Design review of an antibody Fv against a Chloroflexota PCYCGC motif-containing (lipo)protein

The target was a PCYCGC motif-containing (lipo)protein from Chloroflexota: MPAEVQAAGARTQEAYRFAVANRAAAEQVPCYCGCVGLGHVSSYDCYVSEAQADGTLVFDFHAVNCTVCVDITQDQMWLLDGGTSPELIRAYMERHYAAFGPPTPLTAGAAGEMPAMSEH

The starting Fv, numbered sequentially along each chain, was: VH: EVQLQQSGVELVRAGSSVKMSCKASGYTSTTDHVNWVKQRPGQGLEWIGYNIPYNGKTTYNEKFKGKTTLTVDKSSNTAYMQLRSLTSEDSAVYFCARPDERSRAFYFAYWGQGTTLTVSS VL: DIQMTQIPSSLSASLGDRVSISCRASQDVLLFLNWYQQKPDGTIKLLIYFTNRLHSGVPSRFSGSGSGTDYSLTISNLEQEDIATYFCQQDSEDPYTFGGGTKLEIK

Modelled complex:
């Protein structure tokens, strides 16, 4: 883990470990922290900016200082431990995090109420 | 773990206002929903609303809109509820509640001890 | 508003018994269903969240189940400390609403 992540609290470090180990799961969940304006499409993007072909990861340090990002990931881990389906996890996230900001679209250009910035 | 300490018993006259507090100690997050719940004697529980310290957003049960004001002071980690134009219907125990430090998901994981309000005519 | 109907309103049982409390919602609450215990001194504790997840420190003799509109809390091997009033609550949509409560007594 990069030094910036190692300096963060235990909850943040745990969230980074989850996103790295569980890319597919993290990509199924939107983020609500306003990072849609940065082009993020899922919760994964708050932790990893690039996964290179040789397996090297370029970390995104957005989540180091983003309580909303870490809370979303901690909740996802907790719901997965209970066997909660991806659909119900997304419904949960909307219920609890929509008050913080607009969701990332989960696919580029698929945002209904968001700017059509990168749809093609 | 979070501990919630609420302000003490209130005996007030009808028509006045009251402001009660809920101070958190231990681990908390500014993204917690700080919920308030009313319980009249011998009756069930009614959700009043929540405040989110992170952005100050307040959501009210429509029944309590206009009757209540929810605020939070992030620096002291203290939430407040003000009730106005008090009537005997406002006599109740009022609880604050916050989520678990490990999961913000759900709910009223930690409860204050309650503040008893008695409104006299 | 989602109405929560809780049955029974009161219940008397013996130490060591297994009891179940029913909670019905007026519409699908999508597993967003929680259970709380209020002790006789008025203190309230979360028991179960998201239908069947035990809150930290809650004994395993408490369990939850259900889906859609129908949910239940089961307490096995009743102990003296289980004397309390139990409430279900939905948070699938605002306003959050509670069942009317079930007062449990040990005879």
């Amino acid at each position: 883990m990069p030094a910036e992540v190692q300096a963060a609290g235990a909850r943040t470090q745990e969230a980074y470990r989850f996103a790295v180990a569980n890319r597919a799961a993290a990509e199924q969940v939107p983020c609500y922290c306003g990072c849609v304006g940065l082009g993020h499409v899922s919760s994964y993007d708050c932790y990893v900016s690039e996964a290179q072909a040789d397996g090297t990861l370029v970390f995104d340090f957005h989540a180091v200082n983003c309580t909303v990002c870490v809370d979303i990931t901690q909740d996802q881990m907790w719901l997965l431990d209970g066997g909660t389906s991806p659909e119900l996890i997304r419904a949960y996230m909307e219920r609890h995090y929509a008050a913080f900001g607009p969701p990332t679209p989960l696919t580029a250009g698929a945002a209904g109420e968001m700017p059509a910035m990168s749809e093609h | 773990e979070v501990q919630l300490q609420q302000s003490g018993v209130e005996l007030v006259r009808a028509g006045s206002s009251v402001k009660m507090s809920c101070k958190a100690s231990g681990y908390t997050s500014t993204t917690d929903h700080v919920n308030w719940v009313k319980q009249r004697p011998g009756q069930g529980l009614e959700w009043i609303g929540y405040n989110i310290p992170y952005n100050g957003k307040t959501t009210y049960n429509e029944k309590f809109k206009g009757k209540t004001t929810l605020t939070v002071d992030k620096s002291s980690n203290t939430a407040y509820m003000q009730l106005r134009s008090l009537t005997s219907e406002d006599s109740a125990v009022y609880f604050c509640a916050r989520p678990d430090e490990r999961s913000r998901a759900f709910y009223f994981a930690y409860w204050g001890q309650g503040t008893t309000l008695t409104v006299s005519s | 508003d989602i109405q929560m109907t809780q049955i029974p309103s009161s219940l008397s049982a013996s130490l060591g018994d297994r009891v179940s409390i029913s909670c019905r919602a007026s519409q699908d609450v999508l597993l967003f269903l929680n259970w709380y215990q209020q002790k006789p001194d008025g203190t309230i504790k979360l028991l179960i969240y998201f239908t069947n997840r035990l809150h930290s420190g809650v004994p395993s003799r408490f369990s939850g189940s259900g889906s859609g509109t129908d949910y239940s809390l089961t307490i096995s091997n009743l102990e003296q400390e289980d004397i309390a009033t139990y409430f279900c609550q939905q948070d699938s949509e605002d306003p959050y609403t509670f069942g009317g409560g079930t007062k449990l007594e040990i005879k």

Every structure and binding outcome here was predicted by computation, and none was measured.

The first candidate swapped heavy Lys57 to Tyr and heavy Arg104 to Pro, which raised predicted affinity over the starting design. Tyr57 rested on target Ala99 as the lysine had. Arg104 had formed a salt bridge with target Asp71 but also sat near the positive charge of target Arg11, whereas the proline lay against target Asp75 and Trp78. Relief of that repulsion may have outweighed the lost bridge, though neither swap was tried alone. This candidate became the incumbent.

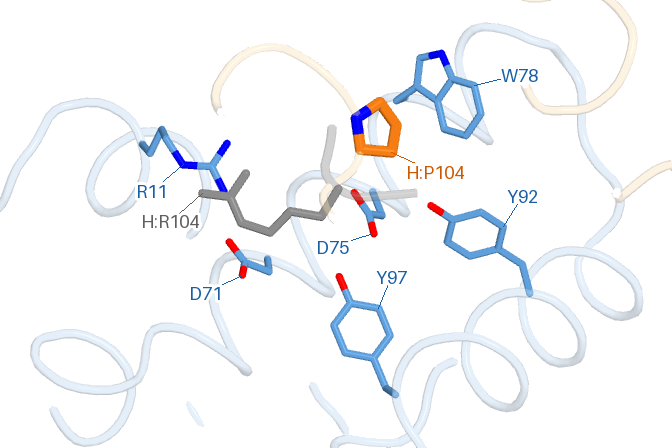
Heavy Arg104 (gray) to Pro (orange), with target residues in blue, including Arg11, Asp71, Asp75 and Trp78. Throughout, dashed lines are the polar contacts of just the one model drawn; a bond that most other predictions lack is treated as absent in the text.

Versus the incumbent, the candidate with heavy Arg102 to Glu, heavy Tyr107 to Arg and light Asp91 to Glu was predicted to be the stronger binder. Arg102 had lacked a steady partner, while Glu102 made a backbone hydrogen bond to target Arg11 and plausibly offered a more suitable charge there. Arg107 settled against target His96, which the tyrosine had only grazed, and light Glu91 preserved the backbone hydrogen bond to target Arg95. All three swaps were carried forward.

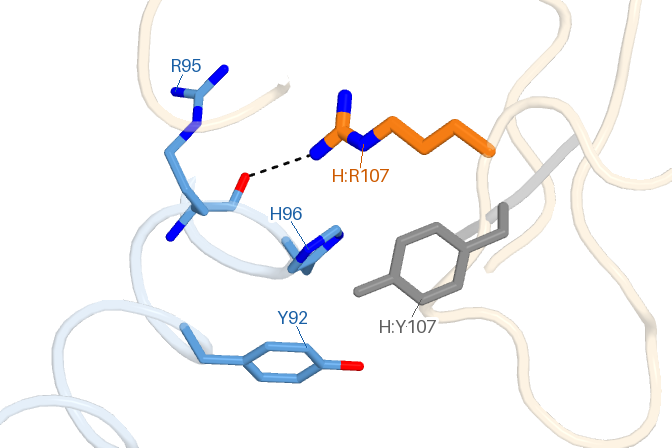
Heavy Tyr107 to Arg, with target Tyr92, Arg95 and His96.

With heavy Thr30 to Asp, light Tyr49 to His and light Asp94 to Ser, modelled binding strength seemed lower than for the incumbent. His49 still met target Trp78, but Asp30 gave up a hydrogen bond to target Thr67, and neighbouring heavy Thr31 lost its bond to target Asp71. Neutral Ser94 could not replace the salt bridge to target Arg95. Any of these polar losses could have contributed, and the swaps were dropped.

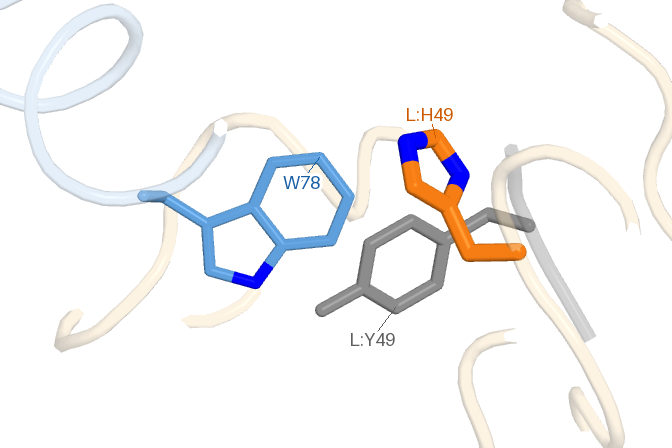
Light Tyr49 to His, beside target Trp78.

In the heavy Ile52 to Leu candidate, the computed bond with the target was stronger than in the incumbent. Isoleucine had touched target Phe100, and leucine reached Ala99 as well. Nearby, heavy Tyr54 gained packing against target Val68 and Phe100 and a hydrogen bond to the backbone of target Cys33, while heavy Thr31 lost contacts. Moving the side chain's branch point outward apparently let the loop fit this hydrophobic patch better. Leu52 was kept.

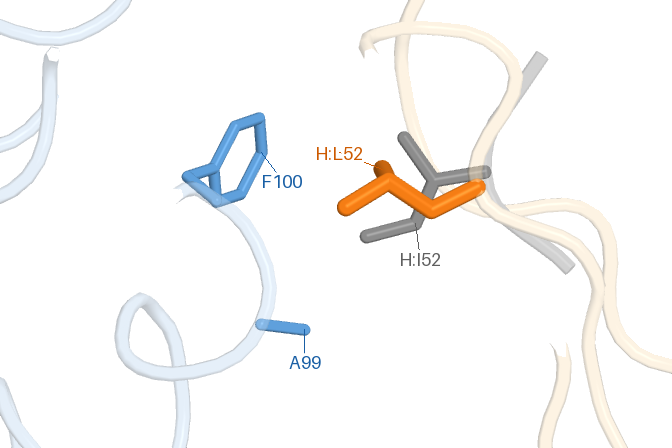
Heavy Ile52 to Leu, with target Ala99 and Phe100.

Swapping heavy Tyr54 to Leu and heavy Arg107 to Val appeared to leave predicted affinity far lower. The candidate could not be placed reliably on the target, so its contacts were unknown. Leucine lacked the hydroxyl with which tyrosine could bond to target Cys33, and valine may have been too short to replace Arg107 against target His96 and its backbone. The incumbent stood.

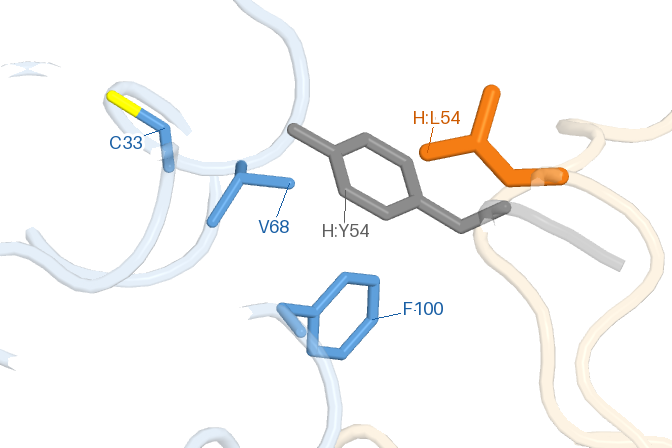
Heavy Tyr54 to Leu, laid onto the earlier design's pose, with target Cys33, Val68 and Phe100.

With the incumbent as the baseline, heavy His33 to Met and light Asp94 to Tyr lowered expected affinity. His33 had leaned on target Phe100, which methionine only brushed. Tyr94 traded the salt bridge with target Arg95 for a glancing contact, and light Glu91 lost its bond to the same arginine. The pair was rejected. This second setback involving light Asp94 suggested that its charge mattered, although other swaps accompanied it both times.

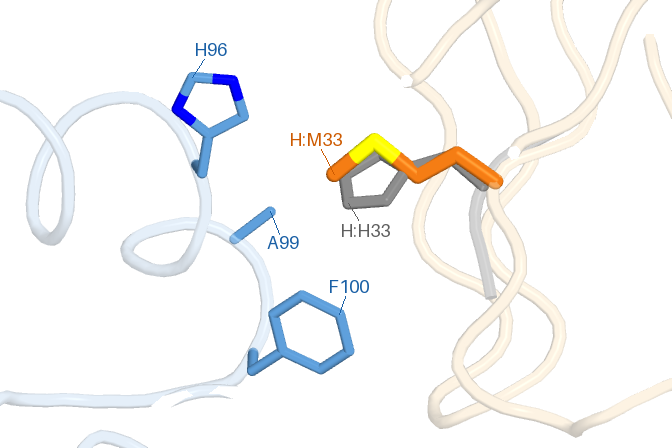
Heavy His33 to Met, with target His96, Ala99 and Phe100.

The candidate combining heavy Leu52 to Tyr, light Phe32 to Met and light Arg53 to Tyr was predicted to bind about as well as the incumbent. Tyr52 held target Phe100 but not Ala99, and Met32 held target Tyr92 and Arg95 but not His96. Tyr53 added hydrogen bonds to the backbone of target Trp78 and Gly82, while heavy Tyr54 and Asn55 lost theirs to target Cys33 and Ala99. Gains and losses may have cancelled, and the incumbent was retained.

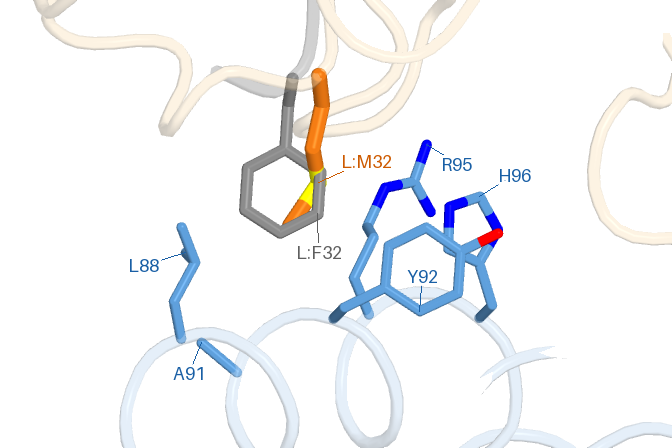
Light Phe32 to Met, with target Leu88, Ala91, Tyr92, Arg95 and His96.

For heavy Tyr50 to Met with light Ser92 to Trp, computed binding strength was far below the incumbent's. Met50 lost the tyrosine's faint contact with target Ala99, while the bulky Trp92 reached target Leu88 and Tyr92. The Fv shifted, gaining light-chain contacts but separating heavy Ala105 from target His96 and heavy Leu52 from target Ala99. The added contacts evidently did not compensate, and neither swap was kept.

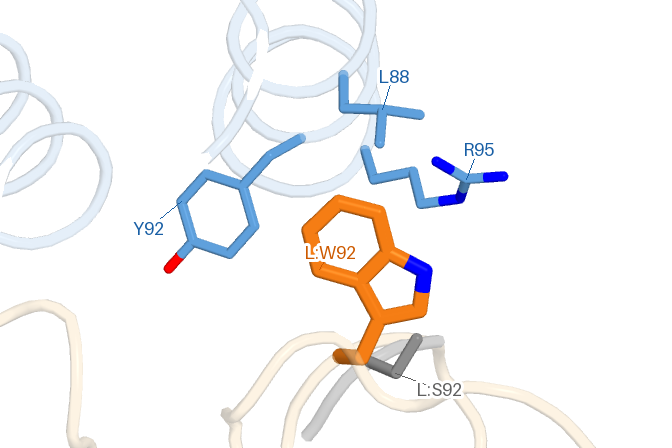
Light Ser92 to Trp, with the old binder laid onto the new pose, beside target Leu88, Tyr92 and Arg95.

When heavy Tyr50 to Met was paired instead with heavy Pro104 to Tyr, the modelled bond was again far weaker than in the incumbent. In a shifted pose, Met50 touched target Phe100, and Tyr104 lay on target Trp78 where proline had met Asp71. Heavy Ala105 again came away from target His96. The shared swap cast suspicion on Met50, and the candidate was discarded.

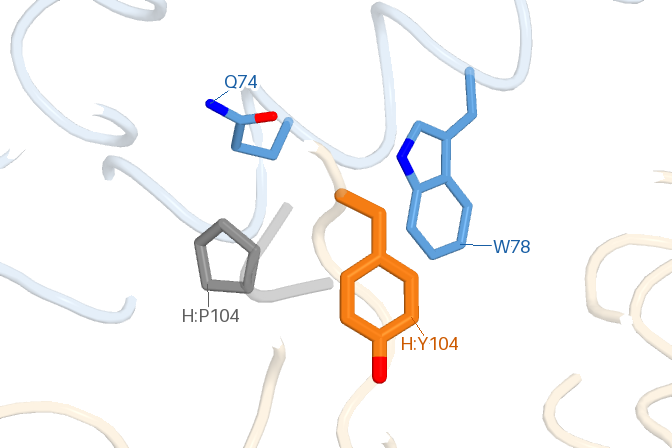
Heavy Pro104 to Tyr, with the old binder laid onto the new pose, beside target Gln74 and Trp78.

On its own, heavy Tyr50 to Ile left predicted affinity far lower. Isoleucine made no steady contact, but losing a marginal touch on target Ala99 hardly explained so large a drop. More telling were the losses of heavy Leu52 from target Phe100 and heavy Ala105 from target His96. Tyr50 probably supported the loops that did the binding, and it stayed.

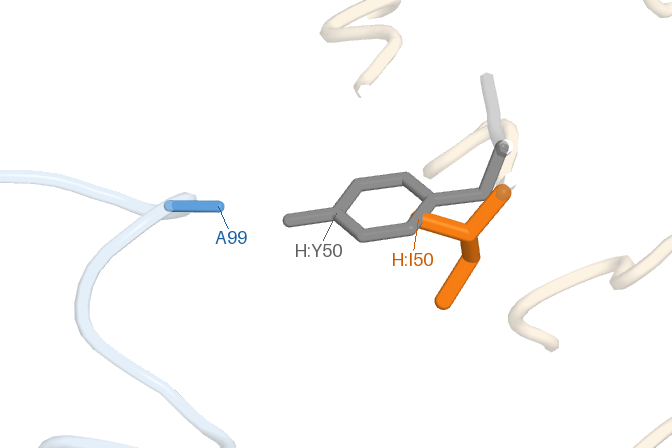
Heavy Tyr50 to Ile, near target Ala99.

Taken together, heavy Tyr50 to Asn and heavy Ala105 to Ser lowered computed affinity from the incumbent's baseline. Asn50 found no lasting partner. Ser105 formed hydrogen bonds to target Asp75 and Tyr92 but lacked alanine's contacts with His96. Heavy His33 and Asn55 also lost contacts with target Phe100, and heavy Tyr54 with target Cys33, consistent with a supporting role for Tyr50. The pair was not adopted.

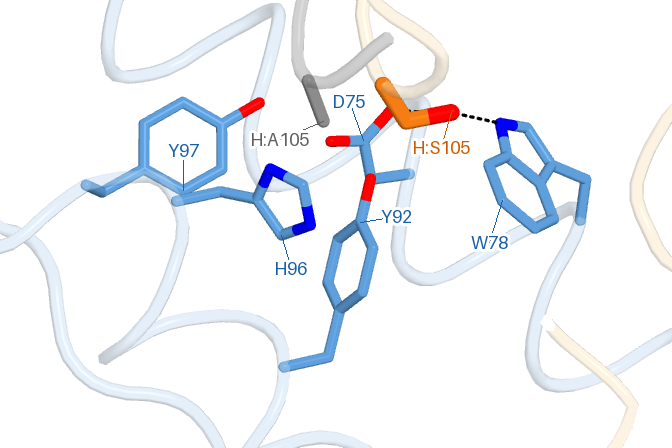
Heavy Ala105 to Ser, with target Asp75, Trp78, Tyr92, His96 and Tyr97.

Versus the incumbent, the candidate with heavy Leu52 to Asp, heavy Phe106 to Thr and heavy Arg107 to Asn was expected to be a far weaker binder. No dependable pose emerged. The original residues had covered target Ala99, Phe100, Trp78 and His96, so polar replacements presumably sacrificed packing, with aspartate also bringing charge to a hydrophobic patch. The swaps could not be judged separately, and all were dropped.

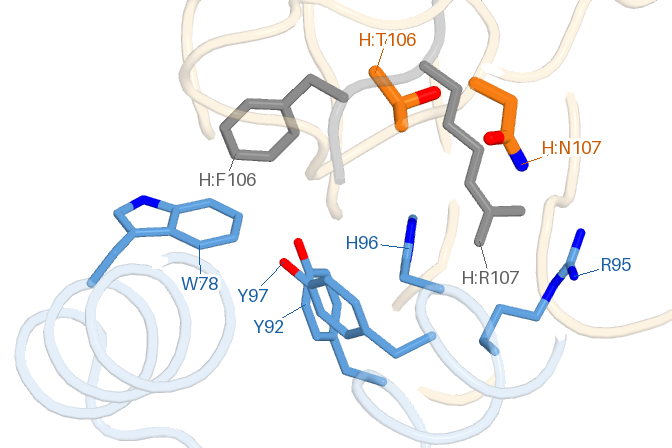
Heavy Arg107 to Asn and heavy Phe106 to Thr, with target residues including Trp78, Tyr92 and His96.

With heavy Ala105 to Ser alone, predicted binding strength was higher than for the incumbent. Serine preserved alanine's packing against target Tyr92 and His96 and added hydrogen bonds to target Asp75 and Tyr92. Light Glu91 also gained a bond to target His96. A small hydroxyl seemed to satisfy these polar groups without crowding them, which pointed to Asn50 as the liability in the earlier pair. Ser105 joined the incumbent.

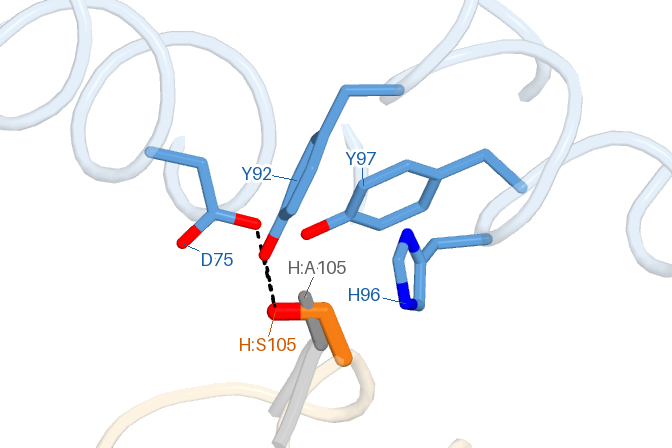
Heavy Ala105 to Ser, with target Asp75, Tyr92, His96 and Tyr97.

In the light Leu31 to Lys candidate, the modelled bond with the target was weaker than in the incumbent. Leu31 had nestled against target Leu88, whereas lysine made no stable contact, and light Glu91 lost its bond to target His96. A charged side chain was probably a poor partner for this nonpolar spot, so Leu31 remained.

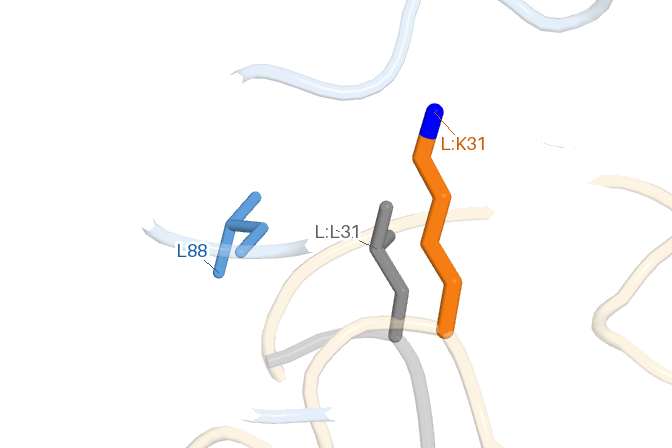
Light Leu31 to Lys, beside target Leu88.

Swapping heavy Ser103 to Asp and heavy Phe106 to Leu left predicted affinity higher. Ser103 had hydrogen-bonded to target Asp75 and Tyr97, while Asp103 bonded to target Trp78 and sat near the like charge of Asp75. Leu106 gave up phenylalanine's contact with Trp78, and light Phe32 gained packing against target Leu88 and Ala91. These mixed changes did not clearly explain the improvement. Both swaps were carried forward.

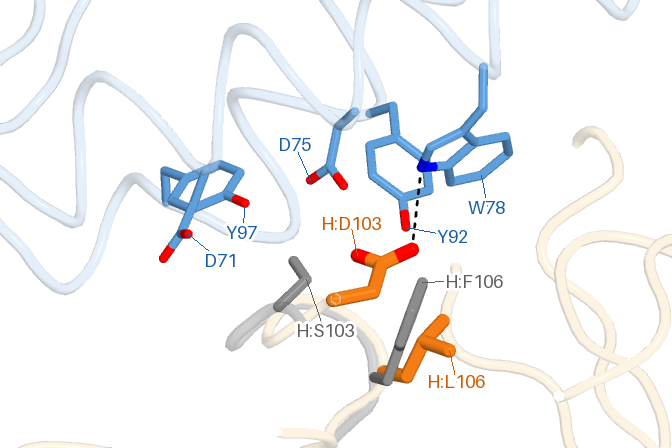
Heavy Ser103 to Asp and heavy Phe106 to Leu, with target residues including Asp75, Trp78 and Tyr97.

Against that incumbent, heavy His33 to Leu with light Leu30 to Ser sharply lowered computed affinity. The prediction settled on no trustworthy arrangement. His33 had packed against target Phe100, while Leu30 had only skimmed target Leu88. That made the histidine the likelier loss, though heavy Tyr50 had shown that faint contact need not mean a minor role. Both swaps were rejected.

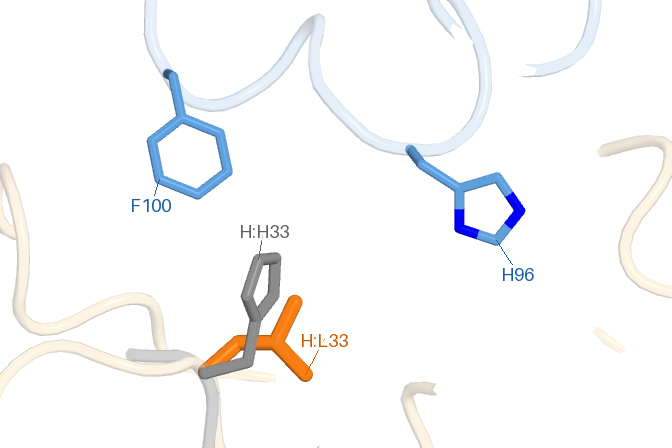
Heavy His33 to Leu, with target His96 and Phe100.

The best design overall carried heavy Leu52, Tyr57, Glu102, Asp103, Pro104, Ser105, Leu106 and Arg107, along with light Glu91. Its interface was modelled with confidence, and it was predicted to bind far better than the start.

Its sequence was: VH: EVQLQQSGVELVRAGSSVKMSCKASGYTSTTDHVNWVKQRPGQGLEWIGYNLPYNGYTTYNEKFKGKTTLTVDKSSNTAYMQLRSLTSEDSAVYFCARPDEEDPSLRFAYWGQGTTLTVSS VL: DIQMTQIPSSLSASLGDRVSISCRASQDVLLFLNWYQQKPDGTIKLLIYFTNRLHSGVPSRFSGSGSGTDYSLTISNLEQEDIATYFCQQESEDPYTFGGGTKLEIK

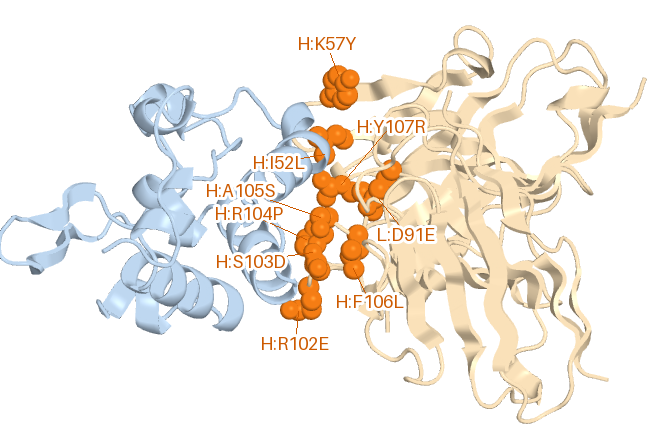
The whole final complex, with the target pale blue, the binder pale orange and side chains that differ from the start as orange spheres.

The predictions favored a binder that covered target Val68, Ala99 and Phe100 with the rings of heavy His33, Tyr54 and Tyr57 and a hydrophobic residue at heavy 52, where leucine beat isoleucine. Heavy Tyr54 and Asn55 added hydrogen bonds to the target backbone. Around target Asp75, Tyr92 and His96, they favored a small hydroxyl-bearing side chain at heavy 105, with heavy Arg107 also against His96. On the light chain, nonpolar and aromatic side chains at 31, 32, 49 and 50 covered target Trp78, Leu79, Leu88 and Tyr92, and acidic light Asp94 paired with target Arg95. Among the gains, only heavy Leu52 and Ser105 were established by single swaps.

The predictions disfavored every replacement tried for heavy Tyr50, despite its slight contact, as well as lysine at light 31. On the less certain evidence of combined swaps, they also argued against arginines at heavy 102 and 104 near target Arg11, removing the charge of light Asp94, and giving up heavy His33, Tyr54 or Arg107.